Editing a minibinder against a Paraburkholderia MutT/nudix family hydrolase

Target hydrolase, possibly one domain of the protein: MLFGGGAPEPTATRFASIPARNTMKDRSTVICIRDRRILLVARTRLSWPLRWSLPGGTVKLAESPVEAAVRELREETSIEQSRLDYLFQFGGLAKRHHVFAANLALDVSPKPCNEISRCDWFSPAEIAALPASIPTRSIVELFLTWHGAKVMQGDPSL

Starting 93-residue minibinder: MRRRRIRIQLSTGSSITVEMDLPEDFREKGRFYLVFKNDDGNKFVFYLRREQIEAETLEDLLDEYKRRFEDEFREVLGDDIDFVFAQMKEAVR

Modelled complex:
Amino acid sequence: MLFGGGAPEPTATRFASIPARNTMKDRSTVICIRDRRILLVARTRLSWPLRWSLPGGTVKLAESPVEAAVRELREETSIEQSRLDYLFQFGGLAKRHHVFAANLALDVSPKPCNEISRCDWFSPAEIAALPASIPTRSIVELFLTWHGAKVMQGDPSL
Amino acid sequence: MRRRRIRIQLSTGSSITVEMDLPEDFREKGRFYLVFKNDDGNKFVFYLRREQIEAETLEDLLDEYKRRFEDEFREVLGDDIDFVFAQMKEAVR
């Protein structure tokens, strides 16, 4: 209902599994939603202002996009979430993002892990003003366009 | 020009919806998008940044997309890729 589930990636045919990915990297990216806010991470950098991005990372050779999404979310934020909804693909020339989403319970408390220095929750209005990576900004804008009104409104009937 | 949206019947009997968010002025900066949506509701977004674009017309830009993402478009469109891009070029006239 809220998020339509589909295959993480369309599969053309079994013969289409021949790799043609040497010049483009597949990444999995996760939109975690809690209390009308979206989880962003800031990666450790040597200098200059933090730049926020969605959790995610490169899909490994022997790994499906959904497996990478679950793994990266755990590795970056300590969140254990095996059920992710596939939303869409977002492709540039160098990288193709497989975008997943999950609604998380209020008691989920992310912890920055590995190369992540910070995790925090942001409303759509806050994200518009953040120093966010360009793929993150585009992906969040598309997500809000297609899914945001129902999901991000919460339950106003009280 | 803003977003344009067309629906195209494919040779398989299914359809594809194409949304095109492309420049009105080729001096504009930013990202420009093609969005394909199949009958299952799966969406496939392809973007180019202005600095990556060599085209100076919308039809040439669509040709540039087709060339640079050919493998990915074949995953989405199969054998209908030439037909779909022909329809998209008509829509930007």

The site centered on a target strand running through Gln89, Phe90 and Gly91, which paired with the binder's fourth strand. A target helix bearing Ile134, Ser138, Leu142 and Trp146 met the binder's third and fourth strands, while target loop residues Arg21, Met24 and Leu93 faced the binder's first helix. All structures and binding outcomes here were computed, not measured.

1. The first candidate carried Y47S/D71Y. Binder Tyr47, on the fourth strand, lay against target Phe90, Gly91 and Gly92 and made a backbone hydrogen bond to Gly91; binder Asp71, on the first helix, had no steady partner. Bearing these substitutions, the binder was predicted to bind far less strongly. No reliable complex emerged. Losing the ring that covered the exposed glycine backbone was the likeliest cause, though neither edit was tested alone.

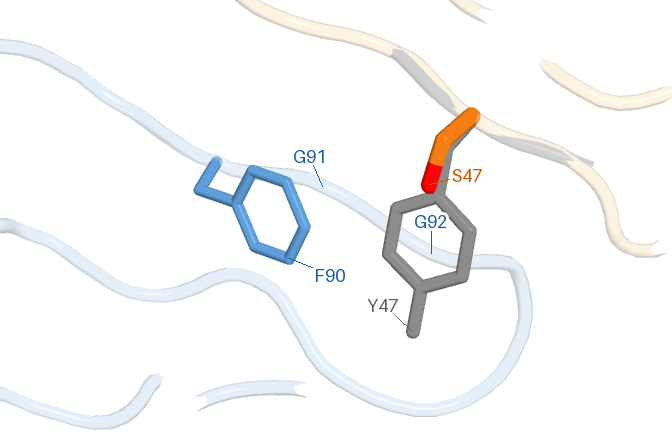
Y47S laid onto the earlier pose, with the old side chain gray, the new one orange, and target Phe90, Gly91 and Gly92 blue. Each close-up shows one of several predicted models, with close polar atoms joined by dashes; only those that persist from model to model count as bonds in the text.

2. R3N/R31V/K43E changed three basic residues on the binder's strands. Arg3 had no steady contact, Arg31 touched target Ile134 and hydrogen-bonded to Ser138, and binder Lys43 paired its backbone with target Gln89 while resting on Trp146. The predicted consequence for complex formation was a large loss. The binder could not be placed confidently. Glutamate may have suited the tryptophan ring less well than lysine did, but the edits could not be separated.

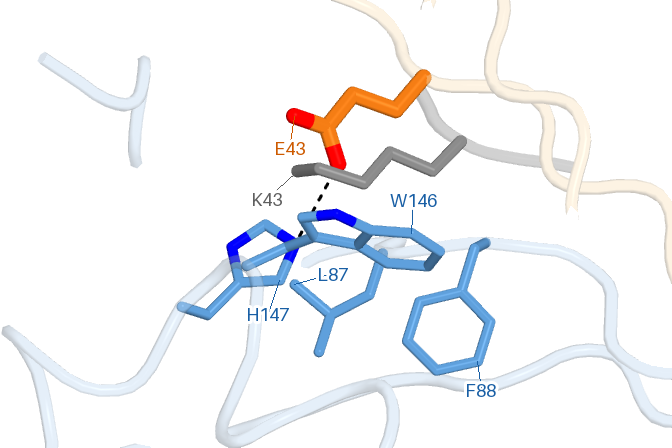
K43E beside target Leu87, Phe88, Trp146 and His147.

3. R31L/Q52Y/E72L replaced binder Arg31 again, along with loop residue Gln52, which touched target Leu93, and first-helix Glu72, which formed a salt bridge with target Arg21 and touched Met24. In the model, this set seemed to hurt binding badly. No dependable pose remained, perhaps because leucine could replace neither the hydrogen bond nor the salt bridge.

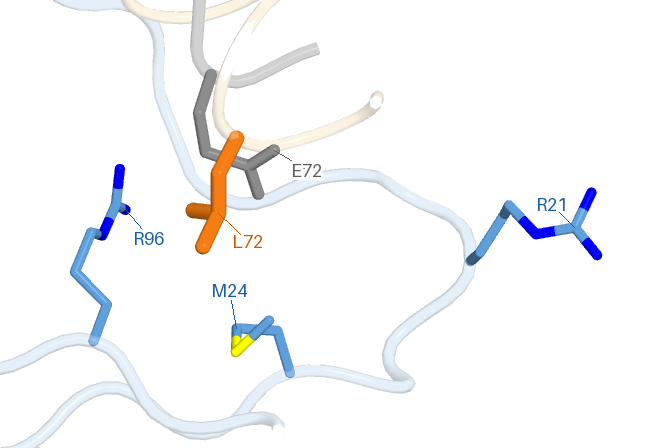
E72L beside target Arg21, Met24 and Arg96.

4. F69I altered a first-helix residue of the binder that nestled against target Met24, Gly92 and Leu93. When it was applied, contact with the target was expected to weaken sharply. The placement became uncertain, suggesting that short, branched isoleucine could not fill the space of the flat ring.

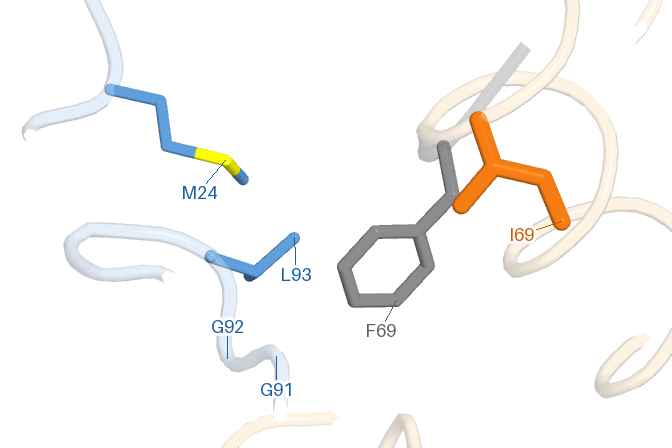
F69I laid onto the earlier pose, with target Met24, Gly91, Gly92 and Leu93.

5. Y33F/Q52D removed the hydroxyl of binder Tyr33, a third-strand residue that touched target Phe90 and hydrogen-bonded to Ser138, and put an acid in the loop beside target Leu93. With these substitutions, the binder was predicted to bind much less strongly. There was no trustworthy pose to inspect. Either the missing hydrogen bond or a charge beside leucine could have been responsible.

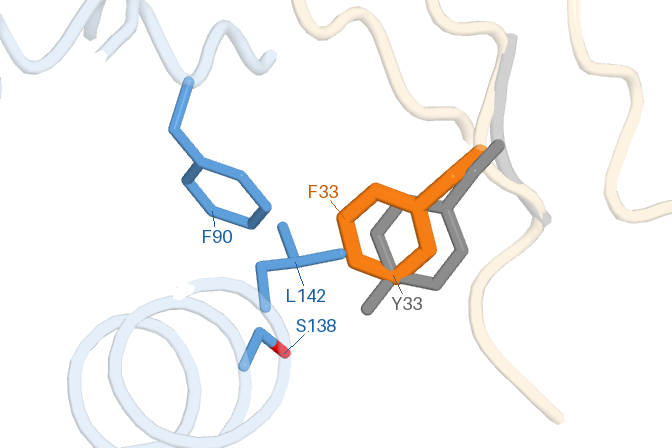
Y33F laid onto the earlier pose, with target Phe90, Ser138 and Leu142.

6. F69L returned to the binder ring that met target Met24, Gly92 and Leu93. Its computed consequence was a loss of binding, though a smaller one than with isoleucine. The binder shifted, and its Leu69 reached only target Leu93. Leucine probably preserved part of the nonpolar contact but lacked the ring's reach.

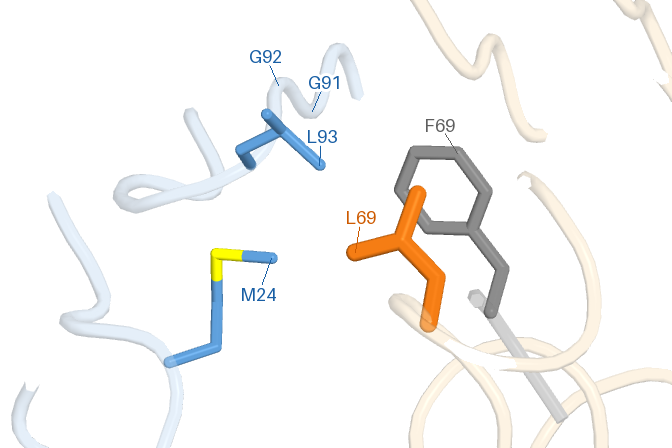
F69L beside target Met24, Gly91, Gly92 and Leu93.

7. Y33R/R68W exchanged binder Tyr33, the partner of target Phe90 and Ser138, and binder Arg68, which leaned on target Leu93 from the first helix. The pair appeared very harmful to predicted binding. No convincing complex formed. Arginine may have fitted poorly against the target's phenylalanine, or tryptophan may have crowded its loop.

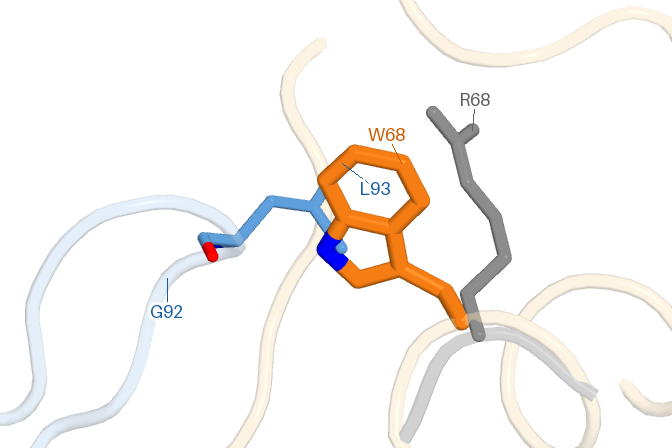
R68W laid onto the earlier pose, with target Gly92 and Leu93.

8. Y33L/K43N/E72L spanned the interface, changing the binder's partners for target Phe90 and Ser138, for Gln89 and Trp146, and for Arg21 and Met24, respectively. Once these edits were applied, association was expected to weaken greatly. The pose was unresolved, and several lost side-chain interactions may have added up. The starting sequence remained the best design so far.

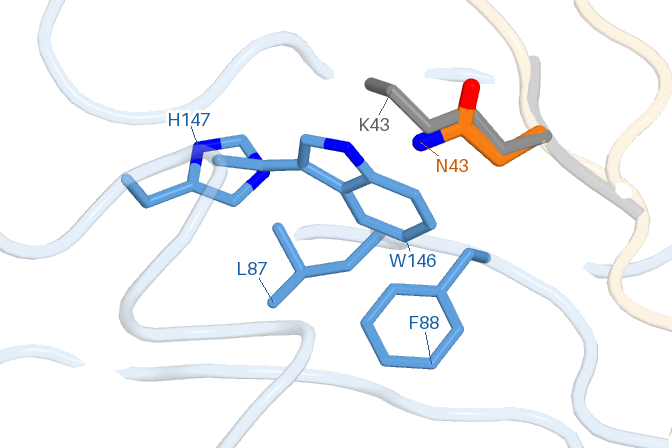
K43N laid onto the earlier pose, with target Leu87, Phe88, Trp146 and His147.

9. N42R lengthened a residue on the binder's fourth strand that only grazed target Tyr86. Bearing this substitution, the binder was predicted to bind more strongly, and it became the best design so far. Its Arg42 now lay against target Tyr86, plausibly because a long chain with a flat, charged tip suits an aromatic ring. The pose also shifted, and binder Phe69 lost contact with target Met24.

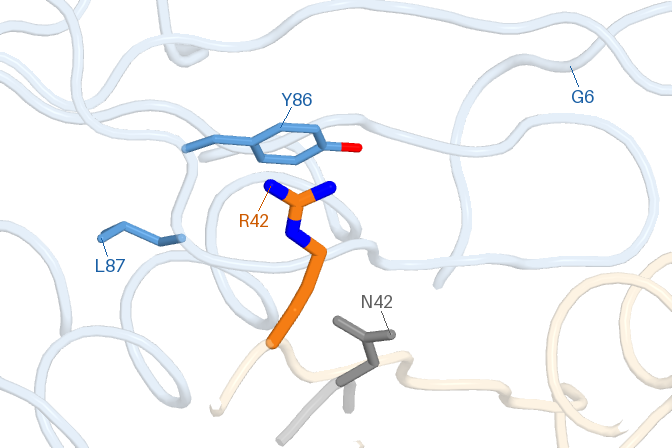
N42R beside target Gly6, Tyr86 and Leu87.

10. E72I removed the acid at binder position 72, which at this stage rested on target Met24. The modelled effect on complex formation was a large loss. Binder Ile72 touched both Met24 and Arg96 of the target, so missing contact did not explain it. A nonpolar side chain probably suited this arginine-bearing surface less well than an acid.

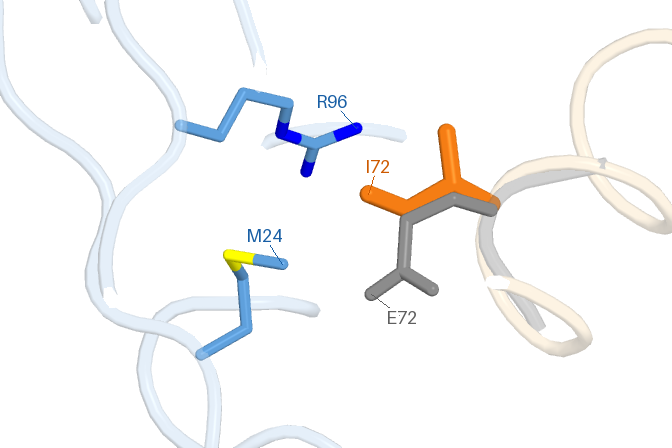
E72I with target Met24 and Arg96, the old binder laid onto the new pose.

11. V35K/E54D changed binder Val35, which sat against target Trp146 from the third strand, and binder Glu54, a loop residue without steady contacts. These edits seemed to damage predicted binding severely. Binder Lys35 still met the tryptophan, but the pose moved: binder Tyr33 lost its hydrogen bond to target Ser138, and binder Glu72 traded target Met24 for a salt bridge with Arg21. A long, charged residue in a compact nonpolar spot may have forced the move.

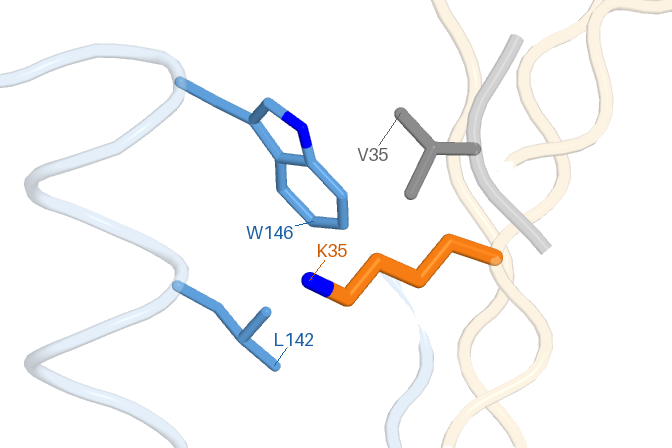
V35K beside target Leu142 and Trp146.

12. D21Y/R68L/E75K involved binder Asp21, on the second strand with no steady partner, and two first-helix residues: Arg68, against target Leu93, and Glu75, salt-bridged to target Arg96. When these edits were applied, contact was expected to strengthen, and all three were carried forward. Binder Tyr21 hydrogen-bonded to target Trp146, although binder Leu68 only brushed target Leu93 and binder Lys75 sat near the like charge of target Arg96. In the shifted pose, binder Glu72 took over that salt bridge, binder Tyr33 gained a hydrogen bond to target Glu141, and binder Tyr47 traded packing against the target glycines for Ile134. The new polar contacts may have outweighed the repulsion, but no single edit could be credited.

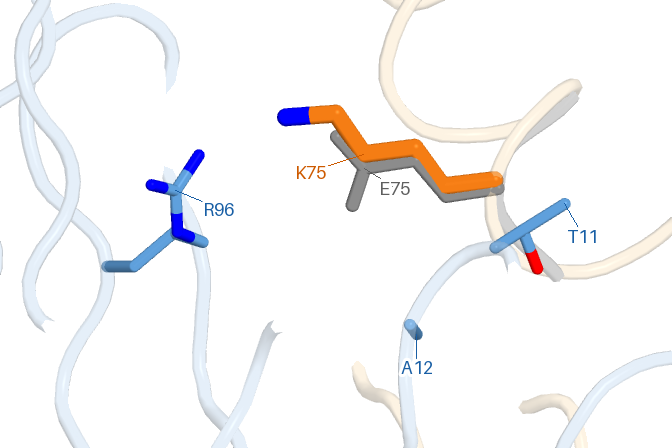
E75K with target Thr11, Ala12 and Arg96, the old binder laid onto the new pose.

13. R31V/D40E replaced binder Arg31, by now salt-bridged to target Glu141, and binder Asp40, a loop residue with no lasting contact. Carrying both, the binder was predicted to bind more tightly and became the best design so far. Its Val31 skimmed target Ile134 and Ser138, and its Glu40 stayed free. The pose shifted, returning binder Tyr47 to target Gly91 and Gly92 and settling binder Leu68 on target Leu93. The smaller valine may have allowed closer seating. R31V had also been in candidate 2, so companion edits or the surrounding design evidently mattered.

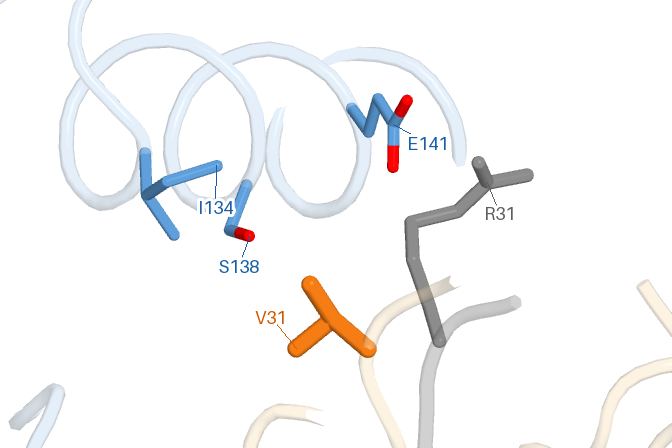
R31V beside target Ile134, Ser138 and Glu141.

14. A91V enlarged a residue on the binder's second helix that had no steady target contact. The predicted consequence for complex formation was essentially no difference. Valine found no partner either, as suited a position away from the interface, and the edit was not kept.

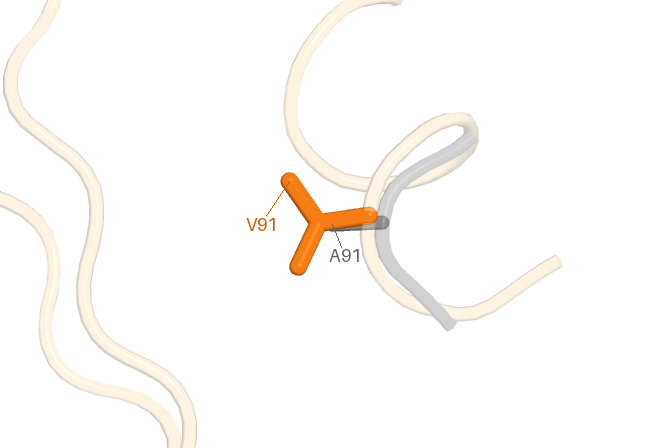
A91V, with no target residue close enough to be drawn.

15. R3K/K37E/F69L changed binder Arg3, which grazed target Thr145, binder Lys37, unengaged on the third strand, and binder Phe69, now against target Gly92 and Leu93. The set seemed neutral for predicted binding and was not retained. Neither new strand residue held the target; binder Leu69 kept only target Leu93, while binder Leu68 lost it. F69L may have cost less than in candidate 6 because the ring no longer reached target Met24, though the other edits could have compensated.

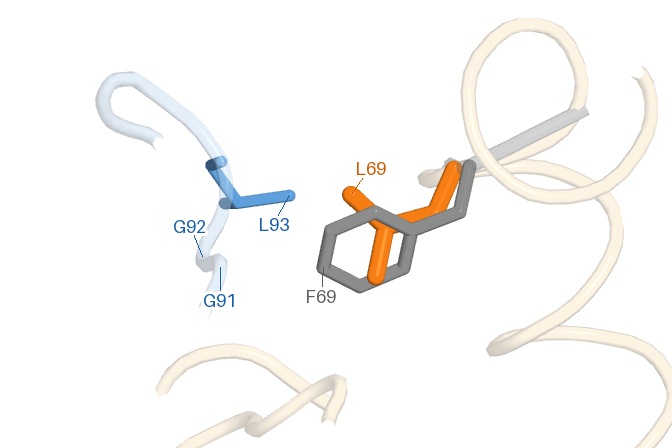
F69L beside target Gly91, Gly92 and Leu93.

16. F46S removed a ring on the binder's fourth strand that scarcely met target Gly91. With this edit applied, binding was expected to weaken. Serine kept the same faint contact, but binder Leu68 came away from target Leu93. Local contacts explained little; the ring may have supported the binder's own fold.

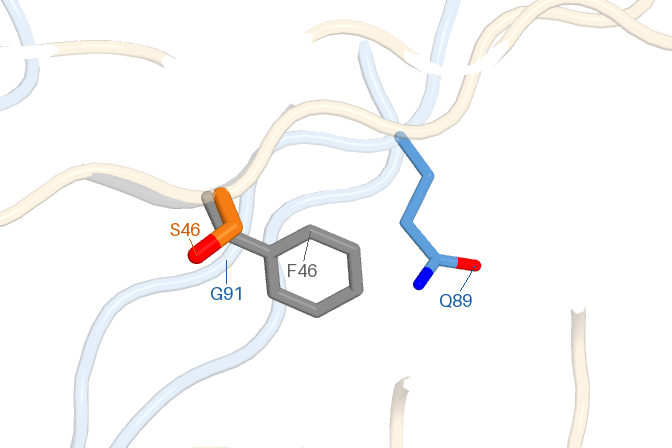
F46S beside target Gln89 and Gly91.

17. F44S made the same exchange at binder Phe44, which rested on target Gln89 from the same strand. Bearing it, the binder was predicted to bind with about unchanged strength, and the edit was not kept. Serine hardly reached the glutamine, but a shift brought binder Tyr21 against target Trp146, possibly offsetting the loss.

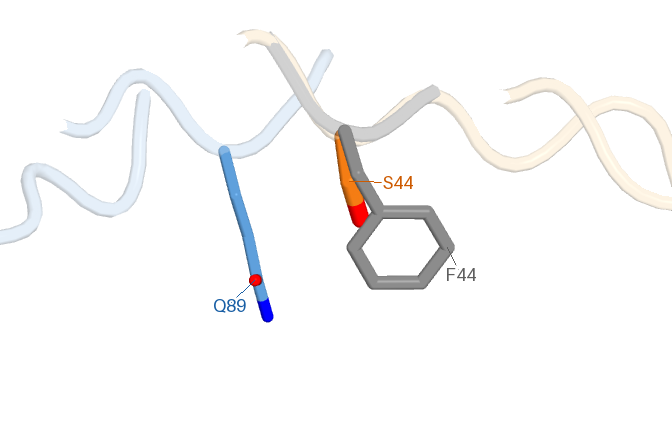
F44S beside target Gln89.

18. F44H/V45Y/L68S altered the binder residues lying on target Gln89 and Leu93, together with binder Val45. That fourth-strand valine made backbone hydrogen bonds to target Gln89 and Gly91 and tucked among Phe90, Leu142 and Trp146. The computed consequence for complex formation was a large loss. No reliable pose survived. Tyrosine was probably too large for the valine's niche, although the other edits may have contributed.

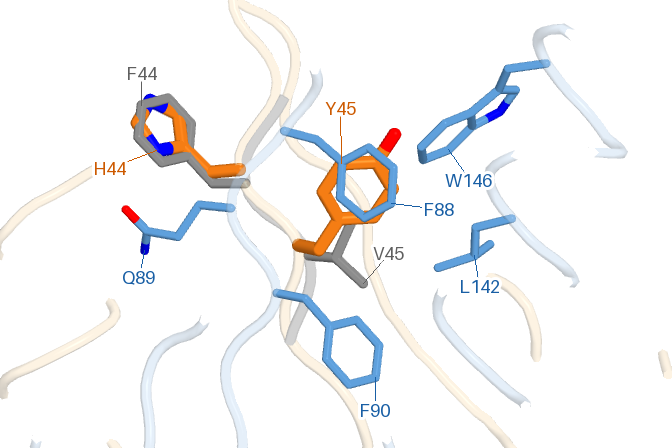
V45Y/F44H laid onto the earlier pose, with target Phe88, Gln89, Phe90, Leu142 and Trp146.

The best design overall was candidate 13, carrying D21Y/R31V/D40E/N42R/R68L/E75K. It was predicted to bind far better than the start, with a confidently modelled interface.

Final sequence: MRRRRIRIQLSTGSSITVEMYLPEDFREKGVFYLVFKNDEGRKFVFYLRREQIEAETLEDLLDEYKRLFEDEFRKVLGDDIDFVFAQMKEAVR

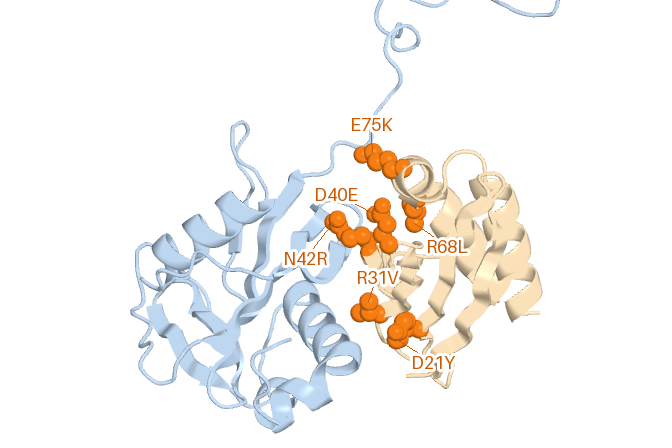
The whole final complex, with the target pale blue, the binder pale orange and side chains that differ from the start as orange spheres.

The predictions favored a binder that paired its backbone with target Gln89 and Gly91 through positions 43, 45 and 47. Around this pairing, they favored compact nonpolar residues at binder positions 35 and 45 and a long lysine at 43, all against target Trp146. Tyrosines at binder positions 33 and 47 covered target Phe90, with the former also hydrogen-bonding to Ser138 and Glu141. These preferences were inferred from combined edits. Single edits gave firmer support for arginine at binder position 42 beside target Tyr86, an acid at binder position 72 near the target's arginines, and phenylalanines at binder positions 46 and 69, although leucine at 69 was tolerated in one later combination. The predictions argued against serine at 46 and isoleucine at 69 or 72 and, less certainly, against bulk at 45, charge at 35 or replacing the tyrosines at 33 and 47.